The target is 7,8-dihydroneopterin aldolase from Cytophagales.

Target sequence: MGKVSLEGIEFHAYHGAYPEESILGNRFTLDLELETEFRDAMLHDDLKATVDYSVLYRIIKGRMDVKVKLLEHLGHLIVQDILEVYPKTKEIRLTLKKHGPALGGLVKYSAVQIQYPEDYA

Starting binder sequence: DEEELKKELEELLKEFFEMIERKIKDKENGEELKENLMKAIAKANSLEEAIIKVKIFIEVIEKLAARQ

Computed backbone of the complex, before any changes:
């Protein structure tokens, strides 16, 4: 088993429960880490024997392009999509940060972290 | 409009199956992608969700084909 990660993935997106978020949007940062089997890819330089970073990015982009209210639900949808495309994935850690949340004070970001399979027990 | 969503889903599924046949050389990988998509659609709670899933799988095919 090995770990594959994409960190610091940034989007301007329109997720949130408040109407102004649907109009103005927010900056989001995502960090993704997967534990998967890539021994054959490592040993034989075989792209097909591992998880493709560009595929992971397109999965994430596909969900970021369609607004949802809750970051928890957004994170769940992304994890679900990854598992449907890569069903042999053993673990996923996904962190979503929404920058500049409207909380009535200076907060750099709010964040949600989802861990598969730990949060799905 | 539900009829427009059904039409879009049907068109996307047609595109997905055509792309598998045209772009995915490994027959076993192609069948696996079809099975995974059908399982994913079975879990969808709405036509909109099903459409998103098919669009994601179409993107997967494009990326895999580009790396051949």
């Amino acid at each position: 088993m090995g770990k594959v990660s994409l960190e610091g993935i940034e989007f301007h997106a329109y997720h949130g429960a408040y109407p102004e978020e649907s109009i103005l949007g927010n900056r989001f940062t995502l960090d993704l880490e997967l534990e998967t089997e890539f021994r054959d890819a490592m040993l034989h330089d075989d792209l097909k024997a591992t998880v493709d970073y560009s595929v992971l990015y397109r999965i994430i982009k596909g969900r970021m392009d369609v607004k949802v209210k809750l970051l928890e639900h957004l994170g769940h949808l992304i994890v679900q999509d990854i598992l449907e495309v890569y069903p042999k994935t053993k673990e996923i850690r996904l962190t979503l940060k929404k920058h500049g949340p409207a909380l009535g004070g200076l907060v750099k970001y709010s964040a949600v972290q989802i861990q598969y399979p730990e949060d799905y027990a | 409009d539900e009829e427009e969503l059904k039409k879009e889903l049907e068109e996307l599924l047609k595109e997905f199956f055509e792309m598998i046949e045209r772009k995915i050389k490994d027959k076993e990988n192609g069948e696996e992608l079809k099975e995974n998509l059908m399982k994913a659609i079975a879990k969808a709670n709405s036509l909109e969700e099903a459409i998103i899933k098919v669009k994601i799988f179409i993107e997967v095919i494009e990326k895999l084909a580009a790396r051949q």

Every structure here, and every gain, loss or lack of effect, is computed rather than measured.

## Design 1: K63→Q

Binder K63, on helix 3, lies against target S54, V55 and R58. With glutamine in its place, predicted binding is much stronger, and this design becomes the incumbent.

Q63 keeps those neighbours and adds hydrogen bonds to target S54 and R58, while binder I56 and L64 pick up target G62 and V55, respectively. Removing a positive charge beside R58 probably helps the helix settle.

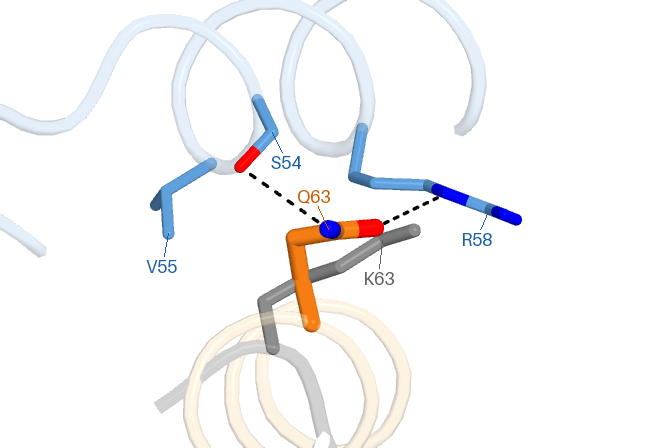
K63→Q, with the old side chain in gray, the new one in orange, and target S54, V55 and R58 in blue. Throughout, dashed lines are the polar contacts of just the one model drawn; the text counts only contacts that most of the models share.

## Design 2: I52→V

Binder I52 rests on target V66, and valine shortens it by one carbon. The design ranks better, so V52 is carried forward. The contact with V66 survives, suggesting that the smaller side chain supplies the same hydrophobic packing with an easier fit.

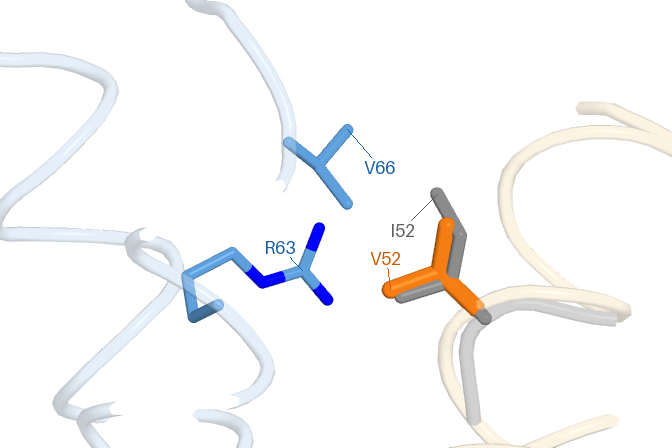
I52→V beside target R63 and V66.

## Design 3: N36→V, Q63→N and R67→K

In the incumbent, N36 on helix 2 touches target P87, Q63 hydrogen-bonds to target S54 and R58, and R67 forms a salt bridge with target D52. Substituting all three makes predicted binding much weaker, and none is kept.

The binder can no longer be placed reliably, so there are no new contacts to read. Asparagine has less reach than glutamine, and lysine lacks arginine's broad hydrogen-bonding group, but no single substitution can be blamed.

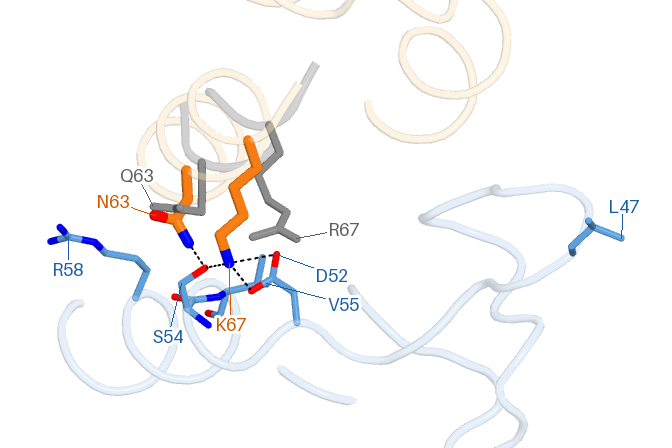
Q63→N and R67→K, with target D52, S54 and R58.

## Design 4: Q63→R, L64→K and R67→Q

Near the end of helix 3, binder Q63 engages target S54, V55 and R58, L64 covers V55, and R67 pairs with D52. The substituted design underperforms badly in silico and is dropped.

The binder's new R63 bridges to target D52 and hydrogen-bonds to S54, but leaves R58. Binder K64 finds no lasting partner, while Q67 touches target L47 and hydrogen-bonds to D52. Restoring positive charge near R58 and losing leucine's packing on V55 are both plausible costs.

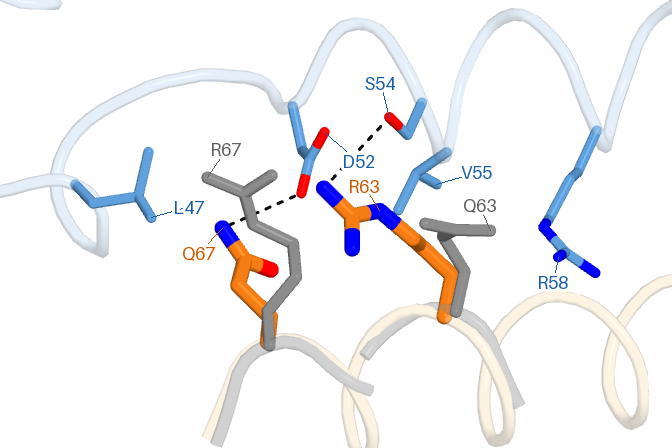
Q63→R and R67→Q among target L47, D52, S54, V55 and R58.

## Design 5: E59→S, I61→V and Q63→V

Binder E59 makes a salt bridge with target R58, Q63 hydrogen-bonds to that arginine and to S54, and I61 has no stable target contact. Together the substitutions rank better, giving a new incumbent.

S59 hydrogen-bonds to target R58, with backbone participation, and binder E62 takes over the salt bridge. V63 lies against target S54 and R58, and binder R67 gains a hydrogen bond to S54. Glutamine's polar role thus seems replaceable by its neighbours, though the credit cannot be divided among the substitutions.

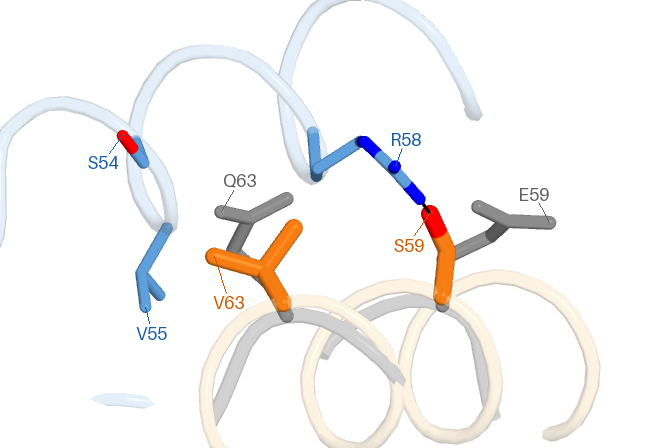
Q63→V and E59→S facing target S54, V55 and R58.

## Design 6: K53→Y

Binder K53 pairs with target E84 while sitting near the like-charged target R63. Tyrosine here ranks far worse, and lysine stays. No dependable bound arrangement emerges; the lost charge pairing, the bulky ring or both may be responsible.

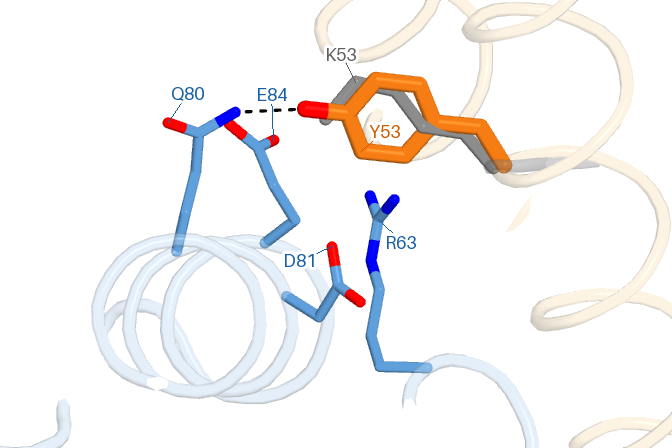
K53→Y with target R63, Q80, D81 and E84.

## Design 7: E49→D, V52→I and S59→D

Binder E49 bridges to target R63, V52 touches target V66, and S59 hydrogen-bonds to target R58. Predicted binding is weaker with these substitutions, and the incumbent stands.

D49 keeps its salt bridge, I52 reaches target R63 as well as V66, and D59 pairs with R58. These contacts look reasonable, but the design reverses the favorable substitution of design 2, which may explain part of the loss.

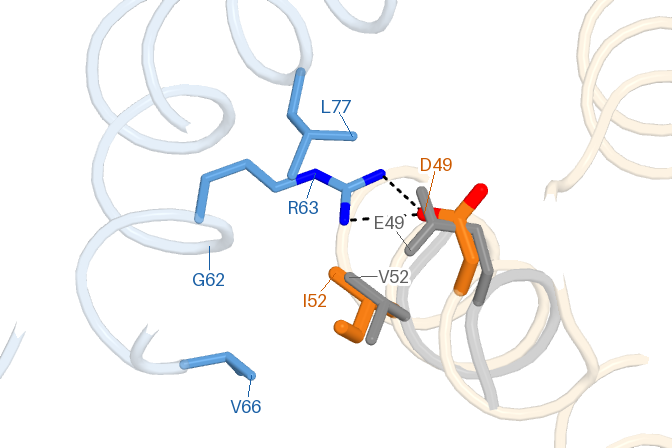
V52→I and E49→D near target G62, R63, V66 and L77.

## Design 8: A40→N

The methyl group of binder A40, on helix 2, sits against target E84. Asparagine underperforms by a wide margin in silico and is not kept.

N40 adds a hydrogen bond to E84, yet binder N36, I56 and V60 lose their packing on target P87, D81 and V85, respectively. The larger side chain may prop the binder away from the surface.

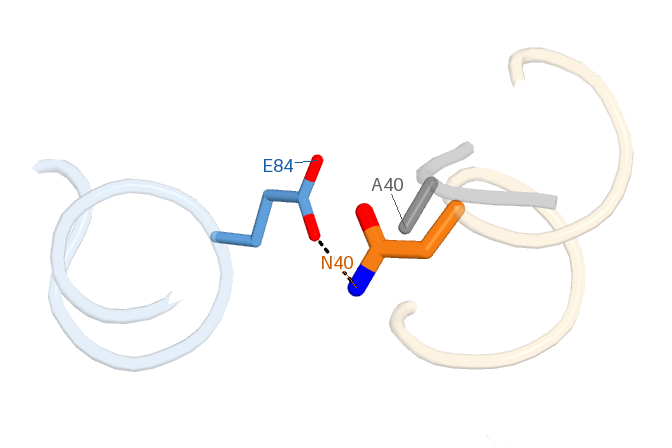
A40→N against target E84.

## Design 9: E49→W

Binder E49 pairs with target R63, although it also lies near the acidic target D81. With tryptophan, predicted binding is much weaker, so glutamate remains. The ring only grazes target L77 and the salt bridge is gone, suggesting that the attraction to R63 outweighs any repulsion from D81.

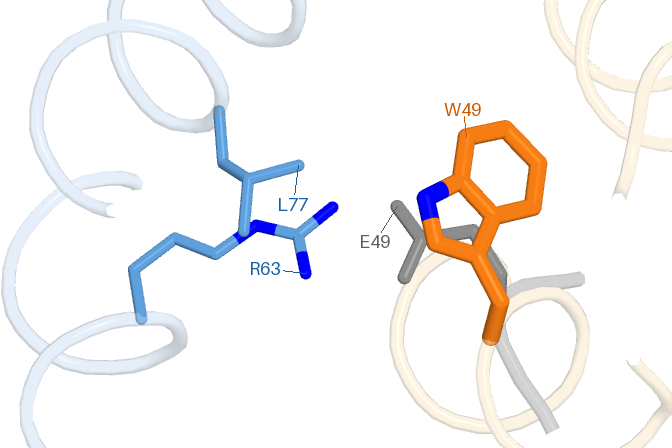
E49→W beside target R63 and L77.

## Design 10: A40→V

Here binder A40, which touches target E84, gives way to a branched hydrophobic residue. The design ranks far worse and is set aside. V40 still meets E84, but binder F57 no longer does. Since polar and nonpolar replacements both fare poorly, size is the likelier problem.

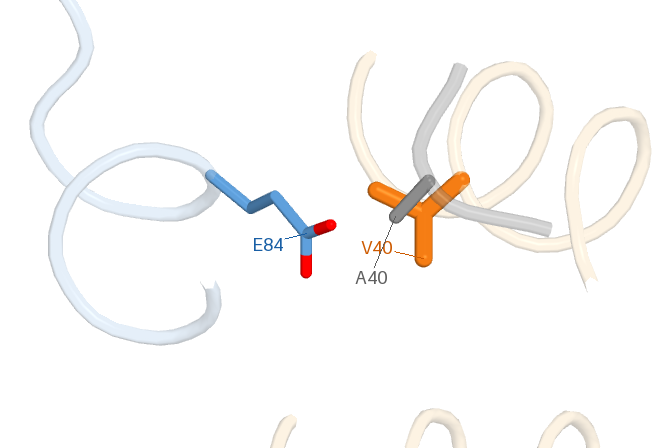
A40→V next to target E84.

## Design 11: K53→Q

Glutamine neutralizes binder K53, the partner of target E84 and neighbour of target R63. It underperforms in silico, and K53 is retained. Q53 only brushes those two residues. As glutamine adds no bulky ring, this result points to the salt bridge itself as valuable.

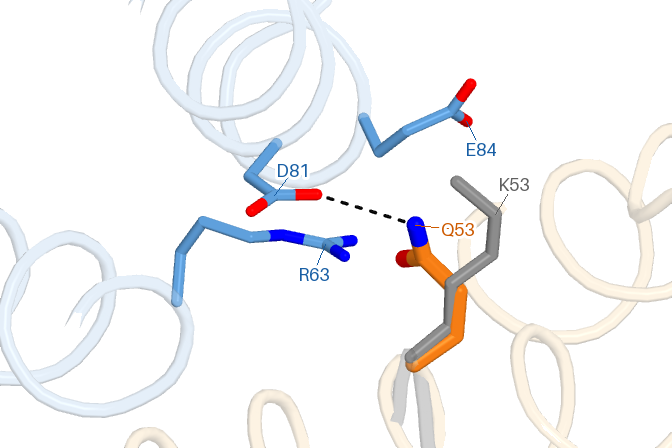
K53→Q with target R63, D81 and E84.

## Design 12: L64→V

Binder L64 leans on target V55. Shortening it to valine leaves predicted binding about the same, and the incumbent keeps leucine. V64 scarcely reaches V55, so close packing from this position appears dispensable.

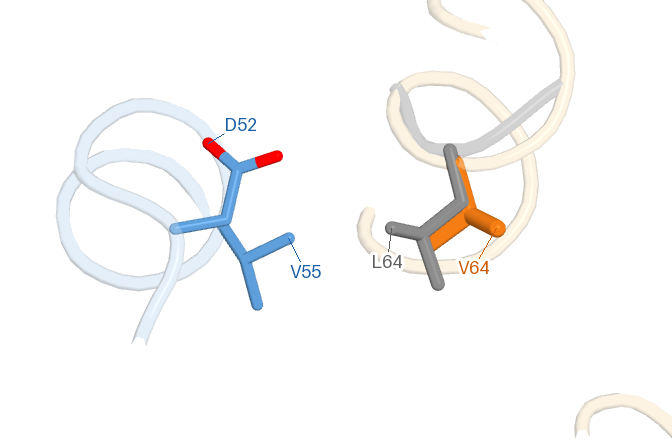
L64→V near target D52 and V55.

## Design 13: K6→R, I20→V and E49→D

Binder K6 and I20, on helix 1, have no persistent contact with the target, whereas E49 bridges to target R63. The combination ranks worse and is not carried forward.

R6 and V20 stay out of the interface and D49 retains the bridge, but binder packing on target D81, V85 and P87 is reduced. Aspartate's shorter reach may shift the helix, which would also fit design 7, though neither design isolates it.

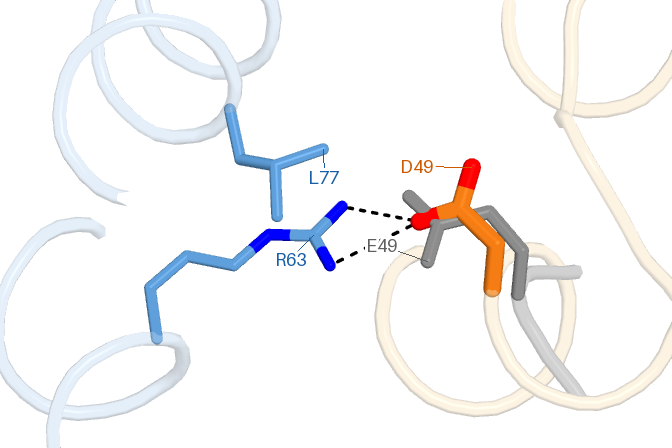
E49→D with target R63 and L77.

## Design 14: F57→S

The ring of binder F57 lies across target E84 and V85. Serine makes predicted binding much weaker, and F57 stays. The modelled complex has no well-defined arrangement, probably because a small polar side chain cannot replace the ring's broad nonpolar surface.

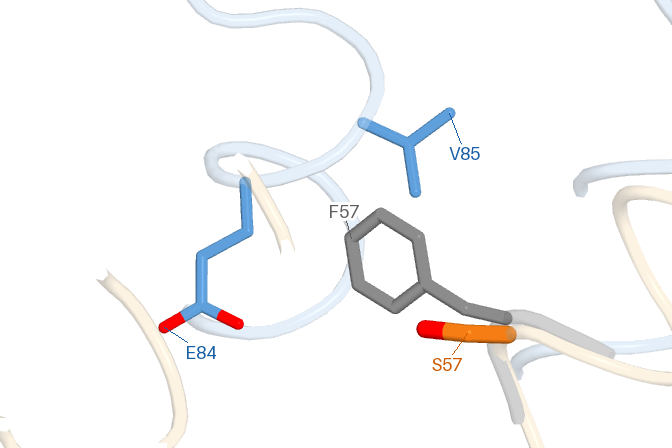
F57→S opposite target E84 and V85.

## Design 15: E32→V

Binder E32, on helix 2, has no regular partner on the target. Valine ranks about level with the incumbent and is not adopted. It finds no partner either, consistent with a position that contributes little to the interface.

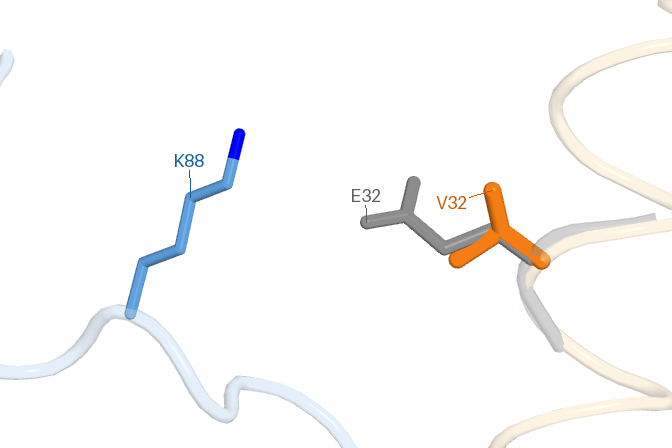
E32→V with target K88.

## Design 16: V54→T

Binder V54 is on helix 3 but makes no sustained target contact. With the similarly shaped threonine, predicted binding is essentially unchanged, and the incumbent holds.

T54 also stays clear of the target. Elsewhere, target D81 gains a salt bridge with binder K53 and loses its packing with binder I56. That exchange also appears in many lower-ranking designs, so by itself it is unlikely to explain them.

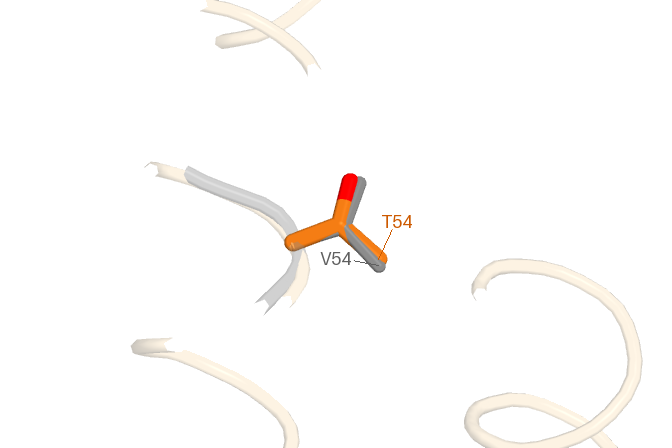
V54→T, with no target residue near enough to draw.

## Design 17: F57→Y

This substitution adds a hydroxyl to binder F57, the ring covering target E84 and V85. The design underperforms heavily in silico, and phenylalanine is kept.

Y57 holds on to V85 but leaves E84, and binder V60 loses V85. The site probably cannot accommodate the polar tip without displacing the ring, so aromatic character alone seems insufficient.

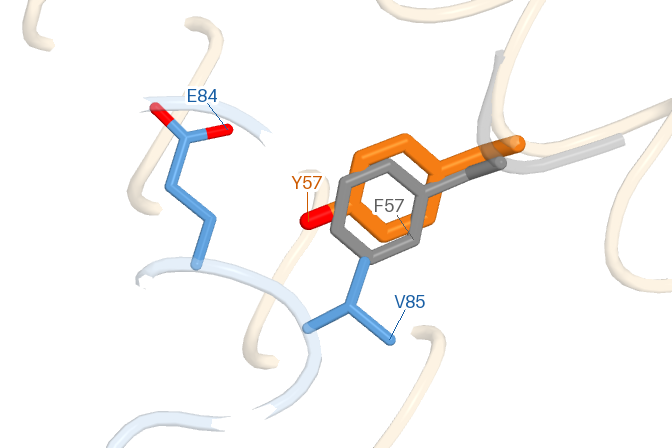
F57→Y beside target E84 and V85.

## Design 18: V60→L

Binder V60 sits between target V55 and V85. Leucine ranks far worse, leaving the incumbent in place. L60 touches V55 but not V85, and binder F57 comes off target E84. Both side chains are hydrophobic, so the likely issue is shape, with compact valine fitting where longer leucine disturbs its neighbours.

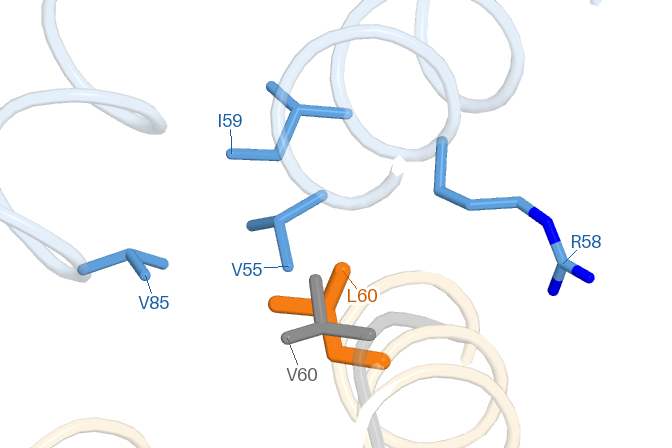
V60→L among target V55, R58, I59 and V85.

## Design 19: A40→H

Histidine puts a ring where binder A40 meets target E84. Predicted binding is much weaker, and alanine stays. H40 still contacts E84, but binder N36 loses target P87, as it does with asparagine and valine at position 40. All three results suggest very little room here.

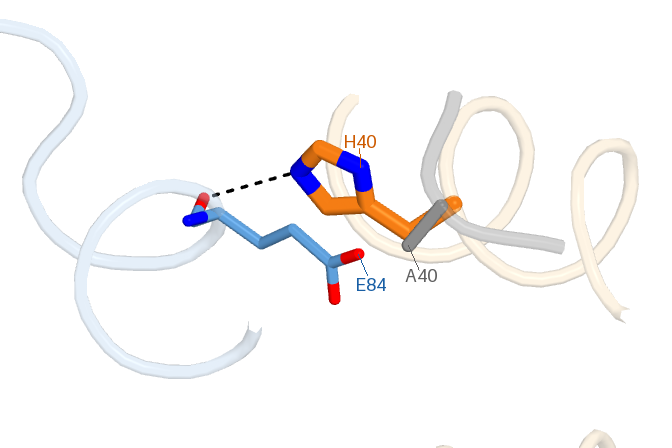
A40→H against target E84.

## The best design and what the target wants

Design 5 is the best overall and ranks far better than the start, with a confidently predicted interface. Relative to the starting binder it carries I52→V, E59→S, I61→V and K63→V.

Final binder sequence: DEEELKKELEELLKEFFEMIERKIKDKENGEELKENLMKAIAKANSLEEAIVKVKIFISVVEVLAARQ

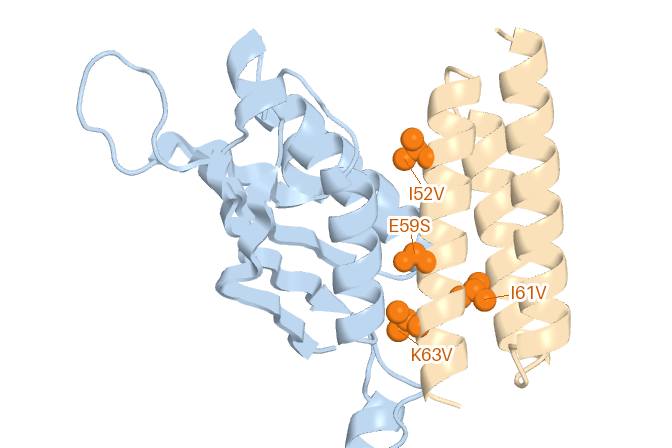
The final complex, with the target in pale blue, the binder in pale orange, and side chains that differ from the start as orange spheres.

The predictions favor a closely fitted hydrophobic face on binder helix 3: phenylalanine at 57 over target E84 and V85, valine at 60 between target V55 and V85, and valine rather than isoleucine at 52 against target V66. Binder I56 lies against target I59, G62, R63 and D81, although it is never varied. On helix 2, position 40 does best as alanine.

Around that face they favor complementary charges, with binder E49 paired to target R63 and binder K53 to target E84. Binder R67 pairs with target D52, but is changed only alongside other residues. Near target R58, they favor an uncharged residue at binder position 63, either glutamine or, with S59 and E62 engaging the arginine, valine. Binder positions 32, 54 and 64 each tolerate the substitution tried there alone.

They disfavor added bulk at binder positions 40 and 60, serine or tyrosine at 57, loss of charge at 49 or 53, and positive charge at 63. An extra hydrogen bond or salt bridge is not expected to make up for a poorer fit.